Designing a nanobody against Methanocella arvoryzae UNCMA_09870

The target was UNCMA_09870, an uncharacterized protein from Methanocella arvoryzae, possibly just one domain of it. The site consisted mainly of a helix face, rich in charged residues, and the strand beside it.

Target sequence: MKEEEIIDAVYQAVVDHIYSVVPAKRIADLDISIGIEGRDLTIDITLVTDRTQEIDQKTIEEAIKVATEKADELMAKND

Starting nanobody: EVQLVESGGGVVQPGGSLRLSCAASGFTISTHSMYWYRQAAGIERELIAAIFKKGLRFYVDSVKGRFTISRDNSENTMYLQMNSLRAEDTGLYYCATPNPEAKSPSDYYWGQGTLVTVSS

The predicted pose of the binder on its target:
């Protein structure tokens, strides 16, 4: 699987997780930046809700873990 | 019994380096996702790096390029190499791993933490 396909899968996994936990009407902005170099992944998520600070940190962390676990499995299939 | 023991913390000047170790017992680290968290005073623990079952490594932007997570499966030990340390890196560093049924980080196995102080 090519790097851009992995990035797309990670992006979608982050989006899917966040919308599964946070109602869409509460989301004012969602910005996701993903970088891959070799086997190193970075994800930067900015989530703005109408009630900032209540669940954002935990939700972002879980989205990252879910998405990176998926990326880990996808990259292992290429090996 | 699952145990995680961190070591390698200390006092270092800005720009310095430290290598943290997380020795695991009671399970095999190569079959688990392993995490490093950092806790500054007055702040909740934050995930900063992870190494996953198949070897993918994750870093938050604030440490990318400066920190390197790795593991030595023969020693059952995870490492965090910290270079170019900054004052904001000061904090208590924990390693963690989810148990198979963990629903949240409160259910993970945690180490006791090792203190890193970056001061001029």
């Amino acid at each position: 699987m090519k790097e851009e396909e992995i990035i797309d899968a990670v992006y979608q996994a982050v989006v899917d997780h966040i919308y599964s936990v946070v109602p869409a009407k509460r989301i004012a902005d969602l910005d996701i930046s993903i970088g891959i170099e070799g086997r190193d992944l970075t994800i930067d998520i900015t989530l703005v809700t109408d009630r900032t600070q209540e669940i954002d940190q935990k939700t972002i962390e879980e989205a990252i873990k879910v998405a990176t676990e998926k990326a880990d499995e996808l990259m292992a299939k290429n090996d | 019994e699952v145990q995680l023991v961190e070591s390698g913390g200390g006092v270092v000047q800005p720009g310095g380096s430290l290598r943290l170790s997380c020795a695991a017992s009671g399970f095999t680290i190569s079959t688990h996702s392993m995490y490093w968290y950092r806790q500054a005073a007055g702040i909740e623990r934050e995930l900063i790096a992870a190494i996953f079952k198949k070897g993918l490594r994750f870093y938050v932007d604030s440490v990318k390029g400066r920190f390197t997570i790795s593991r030595d499966n023969s020693e059952n030990t995870m490492y965090l190499q910290m270079n170019s340390l900054r004052a904001e890196d000061t904090g208590l560093y924990y390693c963690a791993t989810p148990n198979p049924e963990a629903k949240s980080p409160s259910d993970y196995y945690w180490g006791q933490g090792t203190l890193v102080t970056v001061s001029s």

All structures and binding effects here were computed rather than measured, so they may be mistaken. Numbering runs sequentially along each chain, with no antibody scheme.

At the start, the binder's CDR2 paired its backbone with target Arg39 and Leu41 and reached across to Asp72 on the helix. Binder Tyr35, Tyr37, Leu47 and Tyr108 gathered around target Lys65. Each variant was compared with its parent, the best design up to that point.

1. G55K and R57K, both in CDR2, were predicted to impair binding severely. In the parent, the Gly55 backbone hydrogen-bonded to target Asp72, and Arg57 formed a salt bridge with target Asp40. The variant could not be placed reliably on the target. Glycine allows turns that other residues resist, so losing it may have distorted the loop, but neither change was tested alone.

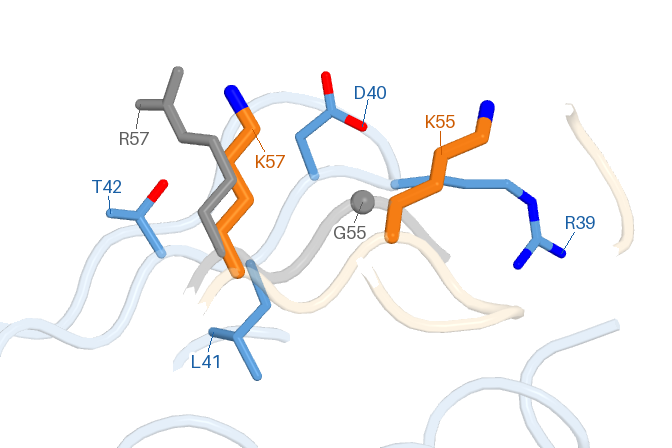
G55K and R57K near target Arg39, Asp40, Leu41 and Thr42, with the parent overlaid on the variant's pose (old side chains gray, new ones orange, target residues blue). Throughout, dashed lines are the polar contacts of just the one model drawn; the description keeps to bonds found in a majority of the models.

2. The CDR2 pair K54G and L56T was predicted to improve binding, and both were carried forward. Gly54 gave up the lysine's packing against the target helix but kept its backbone hydrogen bonds to target Arg39 and Asp72. Leu56 had spread over a patch including target Leu41, Ala71 and Met75, whereas the smaller Thr56 concentrated on Asp72 and added a hydrogen bond to it. That bond, or an easier turn through glycine, may have outweighed the lost packing.

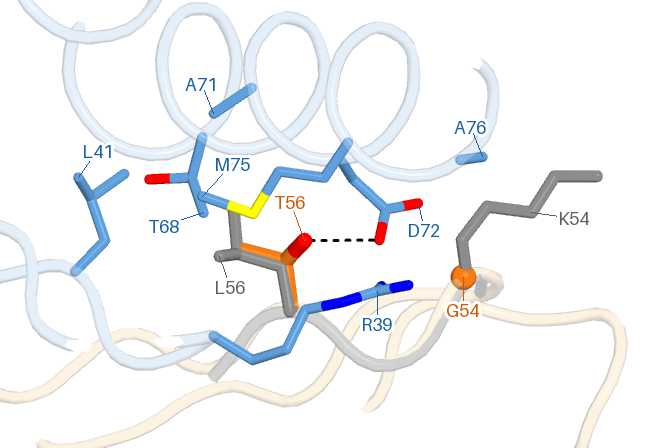
K54G and L56T with target Arg39, Leu41, Asp72, Met75 and Ala76.

3. With G55F and T56H, predicted binding was greatly impaired. Both parent residues had hydrogen-bonded to target Asp72, and no dependable complex emerged for the variant. Two rings were probably hard to fit into a turn lying so close to the helix.

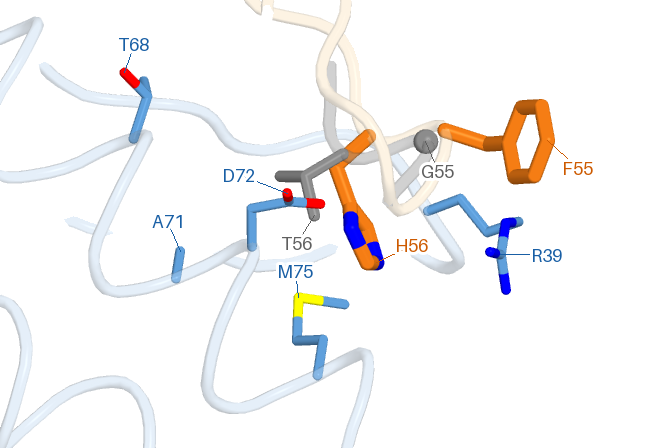
G55F and T56H with target Arg39, Thr68, Ala71, Asp72 and Met75.

4. Combining G54E with R57A was predicted to impair binding sharply, and left the binder's position uncertain. Alanine could not reproduce the Arg57 salt bridge to target Asp40, while glutamate put a negative charge where Gly54 had approached target Asp72. Either could have been costly on this acidic surface.

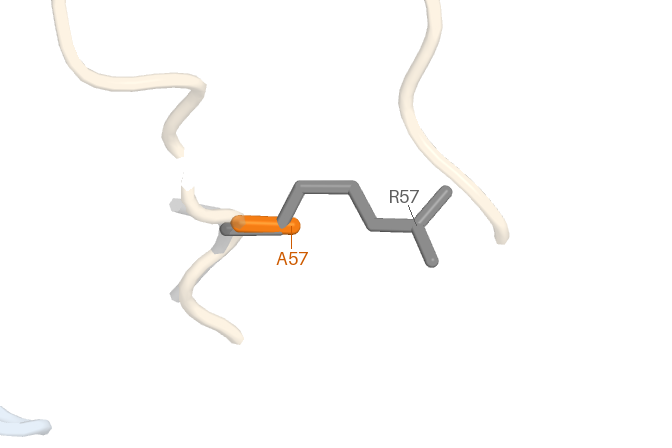
R57A, with the parent overlaid on the variant's pose.

5. F52I and R57L in CDR2 were predicted to impair binding. Ile52 still lay against target Thr68 and Asp72 but lost the phenylalanine's contact with Glu69. Leu57 preserved the backbone pairing and touched target Asp40, though without a salt bridge. Binder Ser33, Tyr35 and Lys53 picked up polar contacts with Glu69, which apparently did not make up the difference.

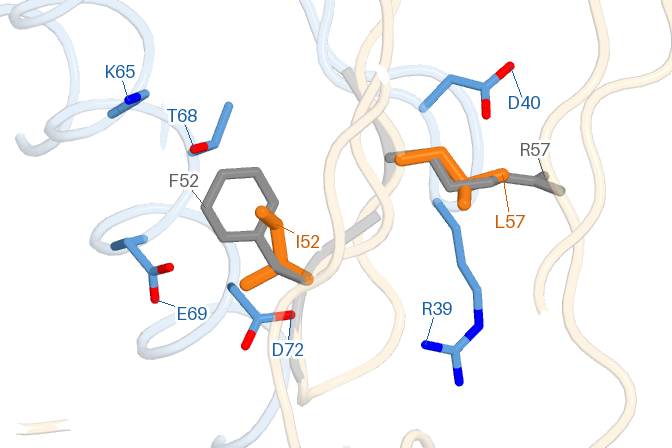
F52I and R57L with target Arg39, Asp40, Thr68, Glu69 and Asp72.

6. T56D alone was predicted to impair binding drastically. Thr56 had hydrogen-bonded to target Asp72 through both backbone and side chain, and the variant gave no trustworthy binding geometry. Aspartate is similar in size but replaces a hydroxyl donor with a negative charge, so repulsion from Asp72 was a likely cause.

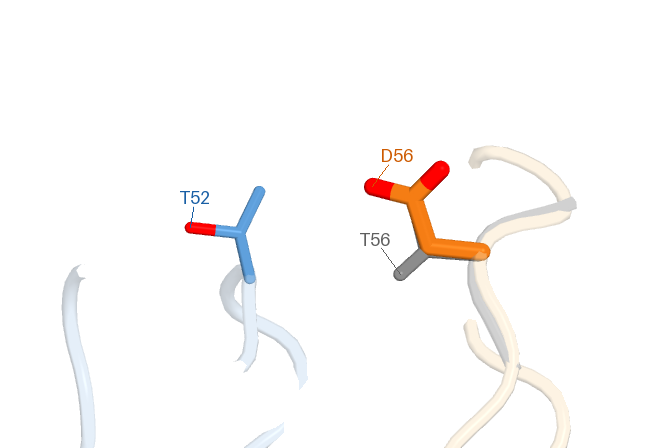
T56D and target Thr52, with the parent overlaid on the variant's pose.

7. The single change R57T was predicted to impair binding. Thr57 maintained the backbone bonds to target Arg39 and Leu41 and even hydrogen-bonded to Asp40. This isolated change suggested that a neutral hydrogen bond was a poor substitute for arginine's salt bridge, in keeping with the leucine and alanine variants.

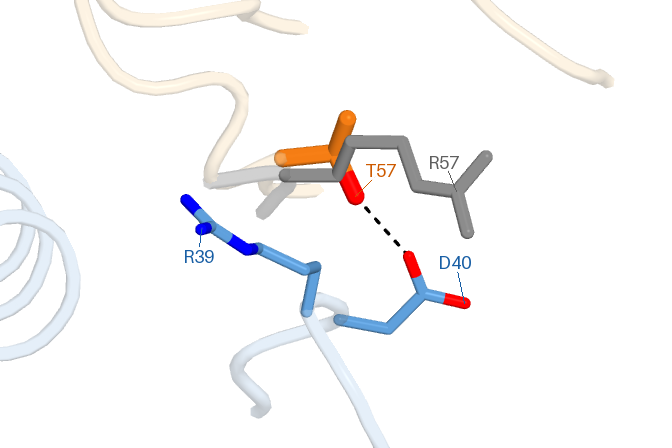
R57T beside target Arg39 and Asp40.

8. F58Y in CDR2 and Y108N in CDR3 were together predicted to improve binding, and this variant became the parent. Tyr58 stayed against target Ile64 but lost Ile43, and Asn108 only grazed target Lys65, to which the tyrosine had hydrogen-bonded. Binder Pro105 gained packing against target Glu62. These contacts, mostly losses, did not readily explain the improvement.

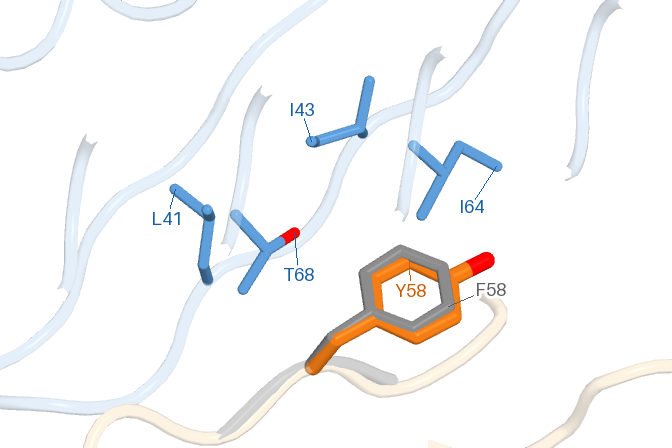
F58Y with target Leu41, Ile43, Ile64 and Thr68.

9. For Y58W with the CDR3 change P105R, a slight improvement in binding was predicted, and both were kept. The larger Trp58 reached target Ile43 as well as Ile64, spanning hydrophobic residues on strand and helix. Arg105 lost the proline's contact with target Glu62, retained the backbone bond to Lys65, lay along Lys65 and Val66, and formed a salt bridge with Glu69. Binder Tyr59 lost its backbone bond to target Leu41, perhaps offsetting some of the benefit.

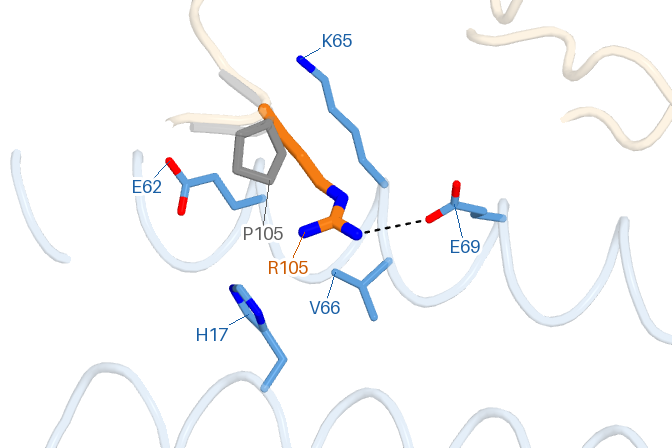
P105R with target His17, Glu62, Lys65, Val66 and Glu69.

10. N108D in CDR3 left predicted binding essentially unchanged and was not kept. Asn108 had hardly reached target Lys65, and Asp108 made no lasting target contact despite its complementary charge. The short side chain was probably too far away to form a useful salt bridge.

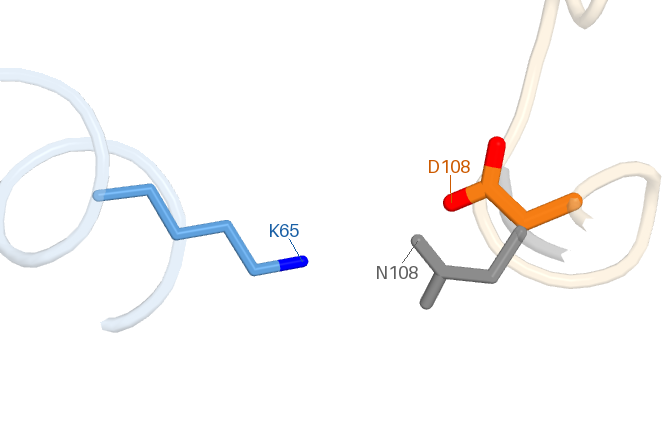
N108D and target Lys65.

11. Y59N, at the end of CDR2, was predicted to impair binding. Tyr59 by now only brushed target Asp40 and Leu41, and Asn59 only Leu41, so direct contacts explained little. However, binder Thr56 and Arg57 lost packing against target Thr68 and Asp40, respectively, hinting that the ring helped position its neighbors.

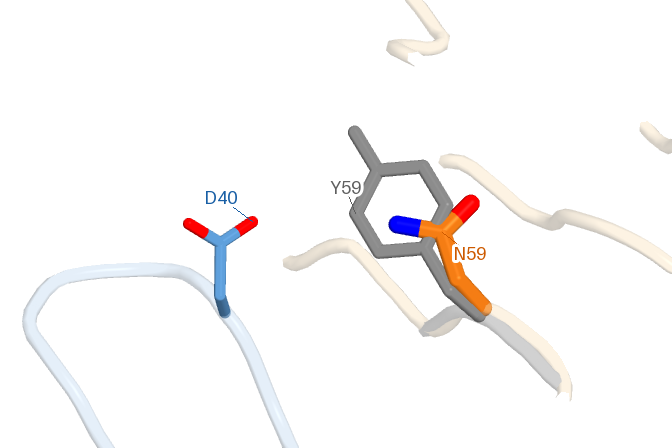
Y59N and target Asp40.

12. Y35W in CDR1 and F52Y in CDR2 made no appreciable difference to predicted binding, so the parent stayed. Trp35 rested against target Lys65 as the tyrosine had. Tyr52 kept the contacts with target Thr68, Glu69 and Asp72 and exchanged packing against Lys65 for a hydrogen bond to its backbone. Elsewhere, binder Gly54 lost its bond to target Arg39, so small gains and losses may have cancelled.

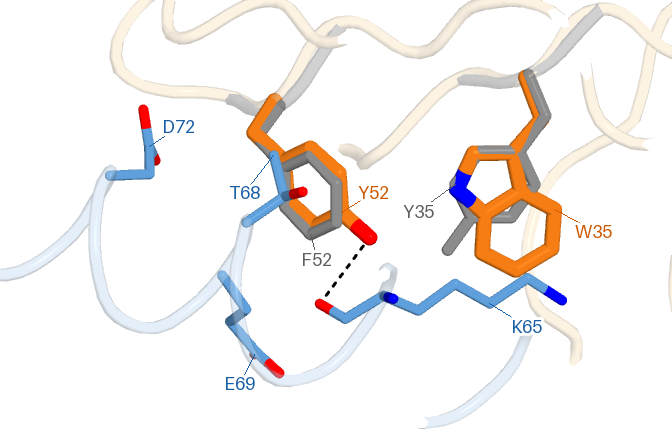
Y35W and F52Y with target Lys65, Thr68, Glu69 and Asp72.

13. Introducing Y35D in CDR1 and K53D in CDR2 was predicted to impair binding. Asp35 replaced aromatic packing with a salt bridge to target Lys65, but framework Tyr37 of the binder lost its hydrogen bonds to target Glu61 and Lys65. Asp53 brought a like charge near target Asp72, which the lysine had scarcely touched. Either effect could have outweighed the new ion pair.

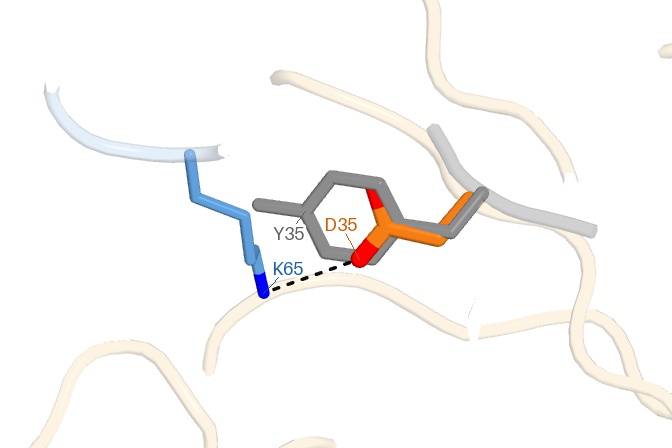
Y35D beside target Lys65.

14. T56L in CDR2 and S104R in CDR3 were predicted to impair binding heavily. Leu56 recovered its original broad packing but gave up the side-chain hydrogen bond to target Asp72. Arg104 lost the serine's bond to target Glu62 and found no stable partner. The result agreed with variant 2 in favoring threonine over leucine, although both comparisons included a second change.

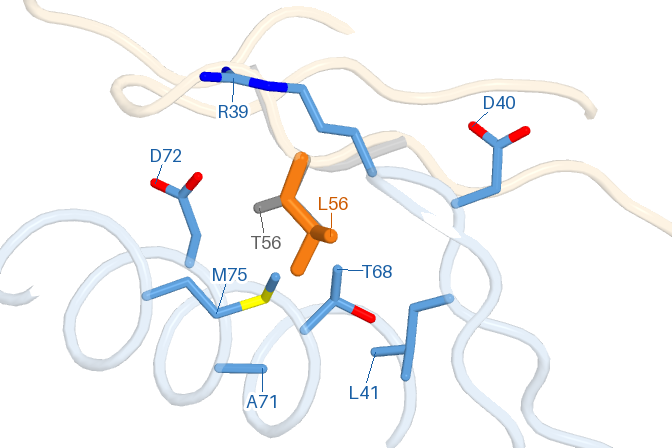
T56L with target Arg39, Leu41, Thr68, Ala71, Asp72 and Met75.

15. F52L on its own was predicted to improve binding slightly and was kept. Leu52 let go of target Lys65 but still covered Thr68, Glu69 and Asp72, whereas isoleucine in variant 5 had missed Glu69. Binder Trp58 took over the contact with Thr68 from Thr56. An aromatic ring thus seemed unnecessary here, and leucine may have let the neighboring side chains settle better.

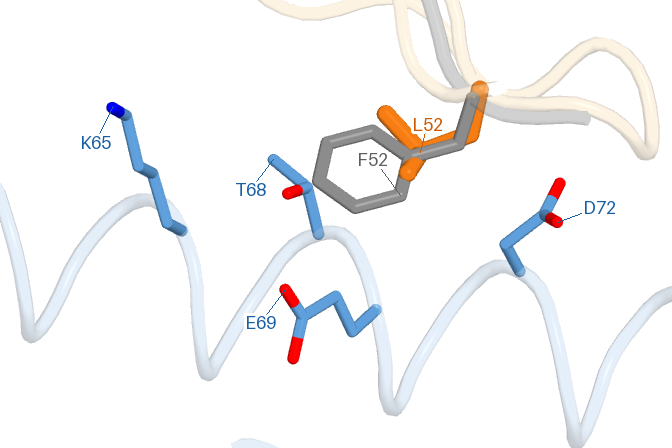
F52L with target Lys65, Thr68, Glu69 and Asp72.

The best design overall was variant 15, which carried F52L, K54G, L56T, F58W, P105R and Y108N. It was predicted to bind far better than the starting nanobody, and its interface was modelled with confidence.

Final sequence: EVQLVESGGGVVQPGGSLRLSCAASGFTISTHSMYWYRQAAGIERELIAAILKGGTRWYVDSVKGRFTISRDNSENTMYLQMNSLRAEDTGLYYCATPNPEAKSRSDNYWGQGTLVTVSS

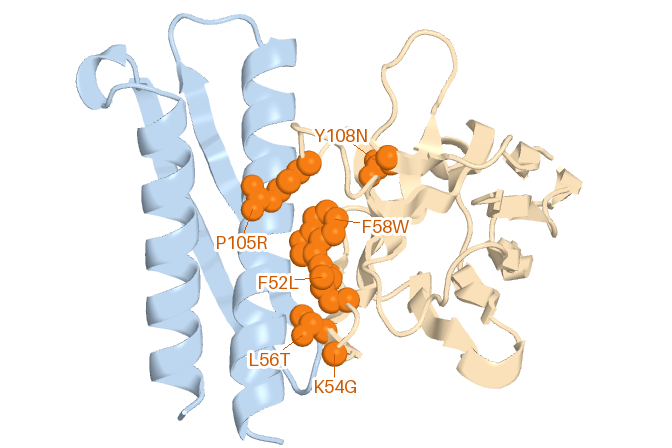
The whole final complex, with the target pale blue, the binder pale orange and the side chains that differ from the start as orange spheres.

Overall, the predictions favored a binder whose CDR2 gripped both helix and strand. On the helix, that meant a compact Gly54, Gly55 and Thr56 turn offering backbone and hydroxyl hydrogen bonds to target Asp72. On the strand, it meant Arg57, with backbone pairing to target Arg39 and Leu41 and a salt bridge to Asp40. Flanking these, the models preferred a hydrophobic Leu52 against the helix, a large aromatic at binder position 58 over target Ile43 and Ile64, and tyrosine over asparagine at 59. Binder Tyr35, Tyr37 and Leu47 held the region around target Lys65, and Arg105 reached target Glu69, though its benefit was never separated from that of Trp58.

The predictions disfavored acidic binder residues near target Asp72, most clearly at position 56, and every variant that replaced Arg57. Bulky replacements for Gly55 also fared badly, although they were only tried alongside other changes.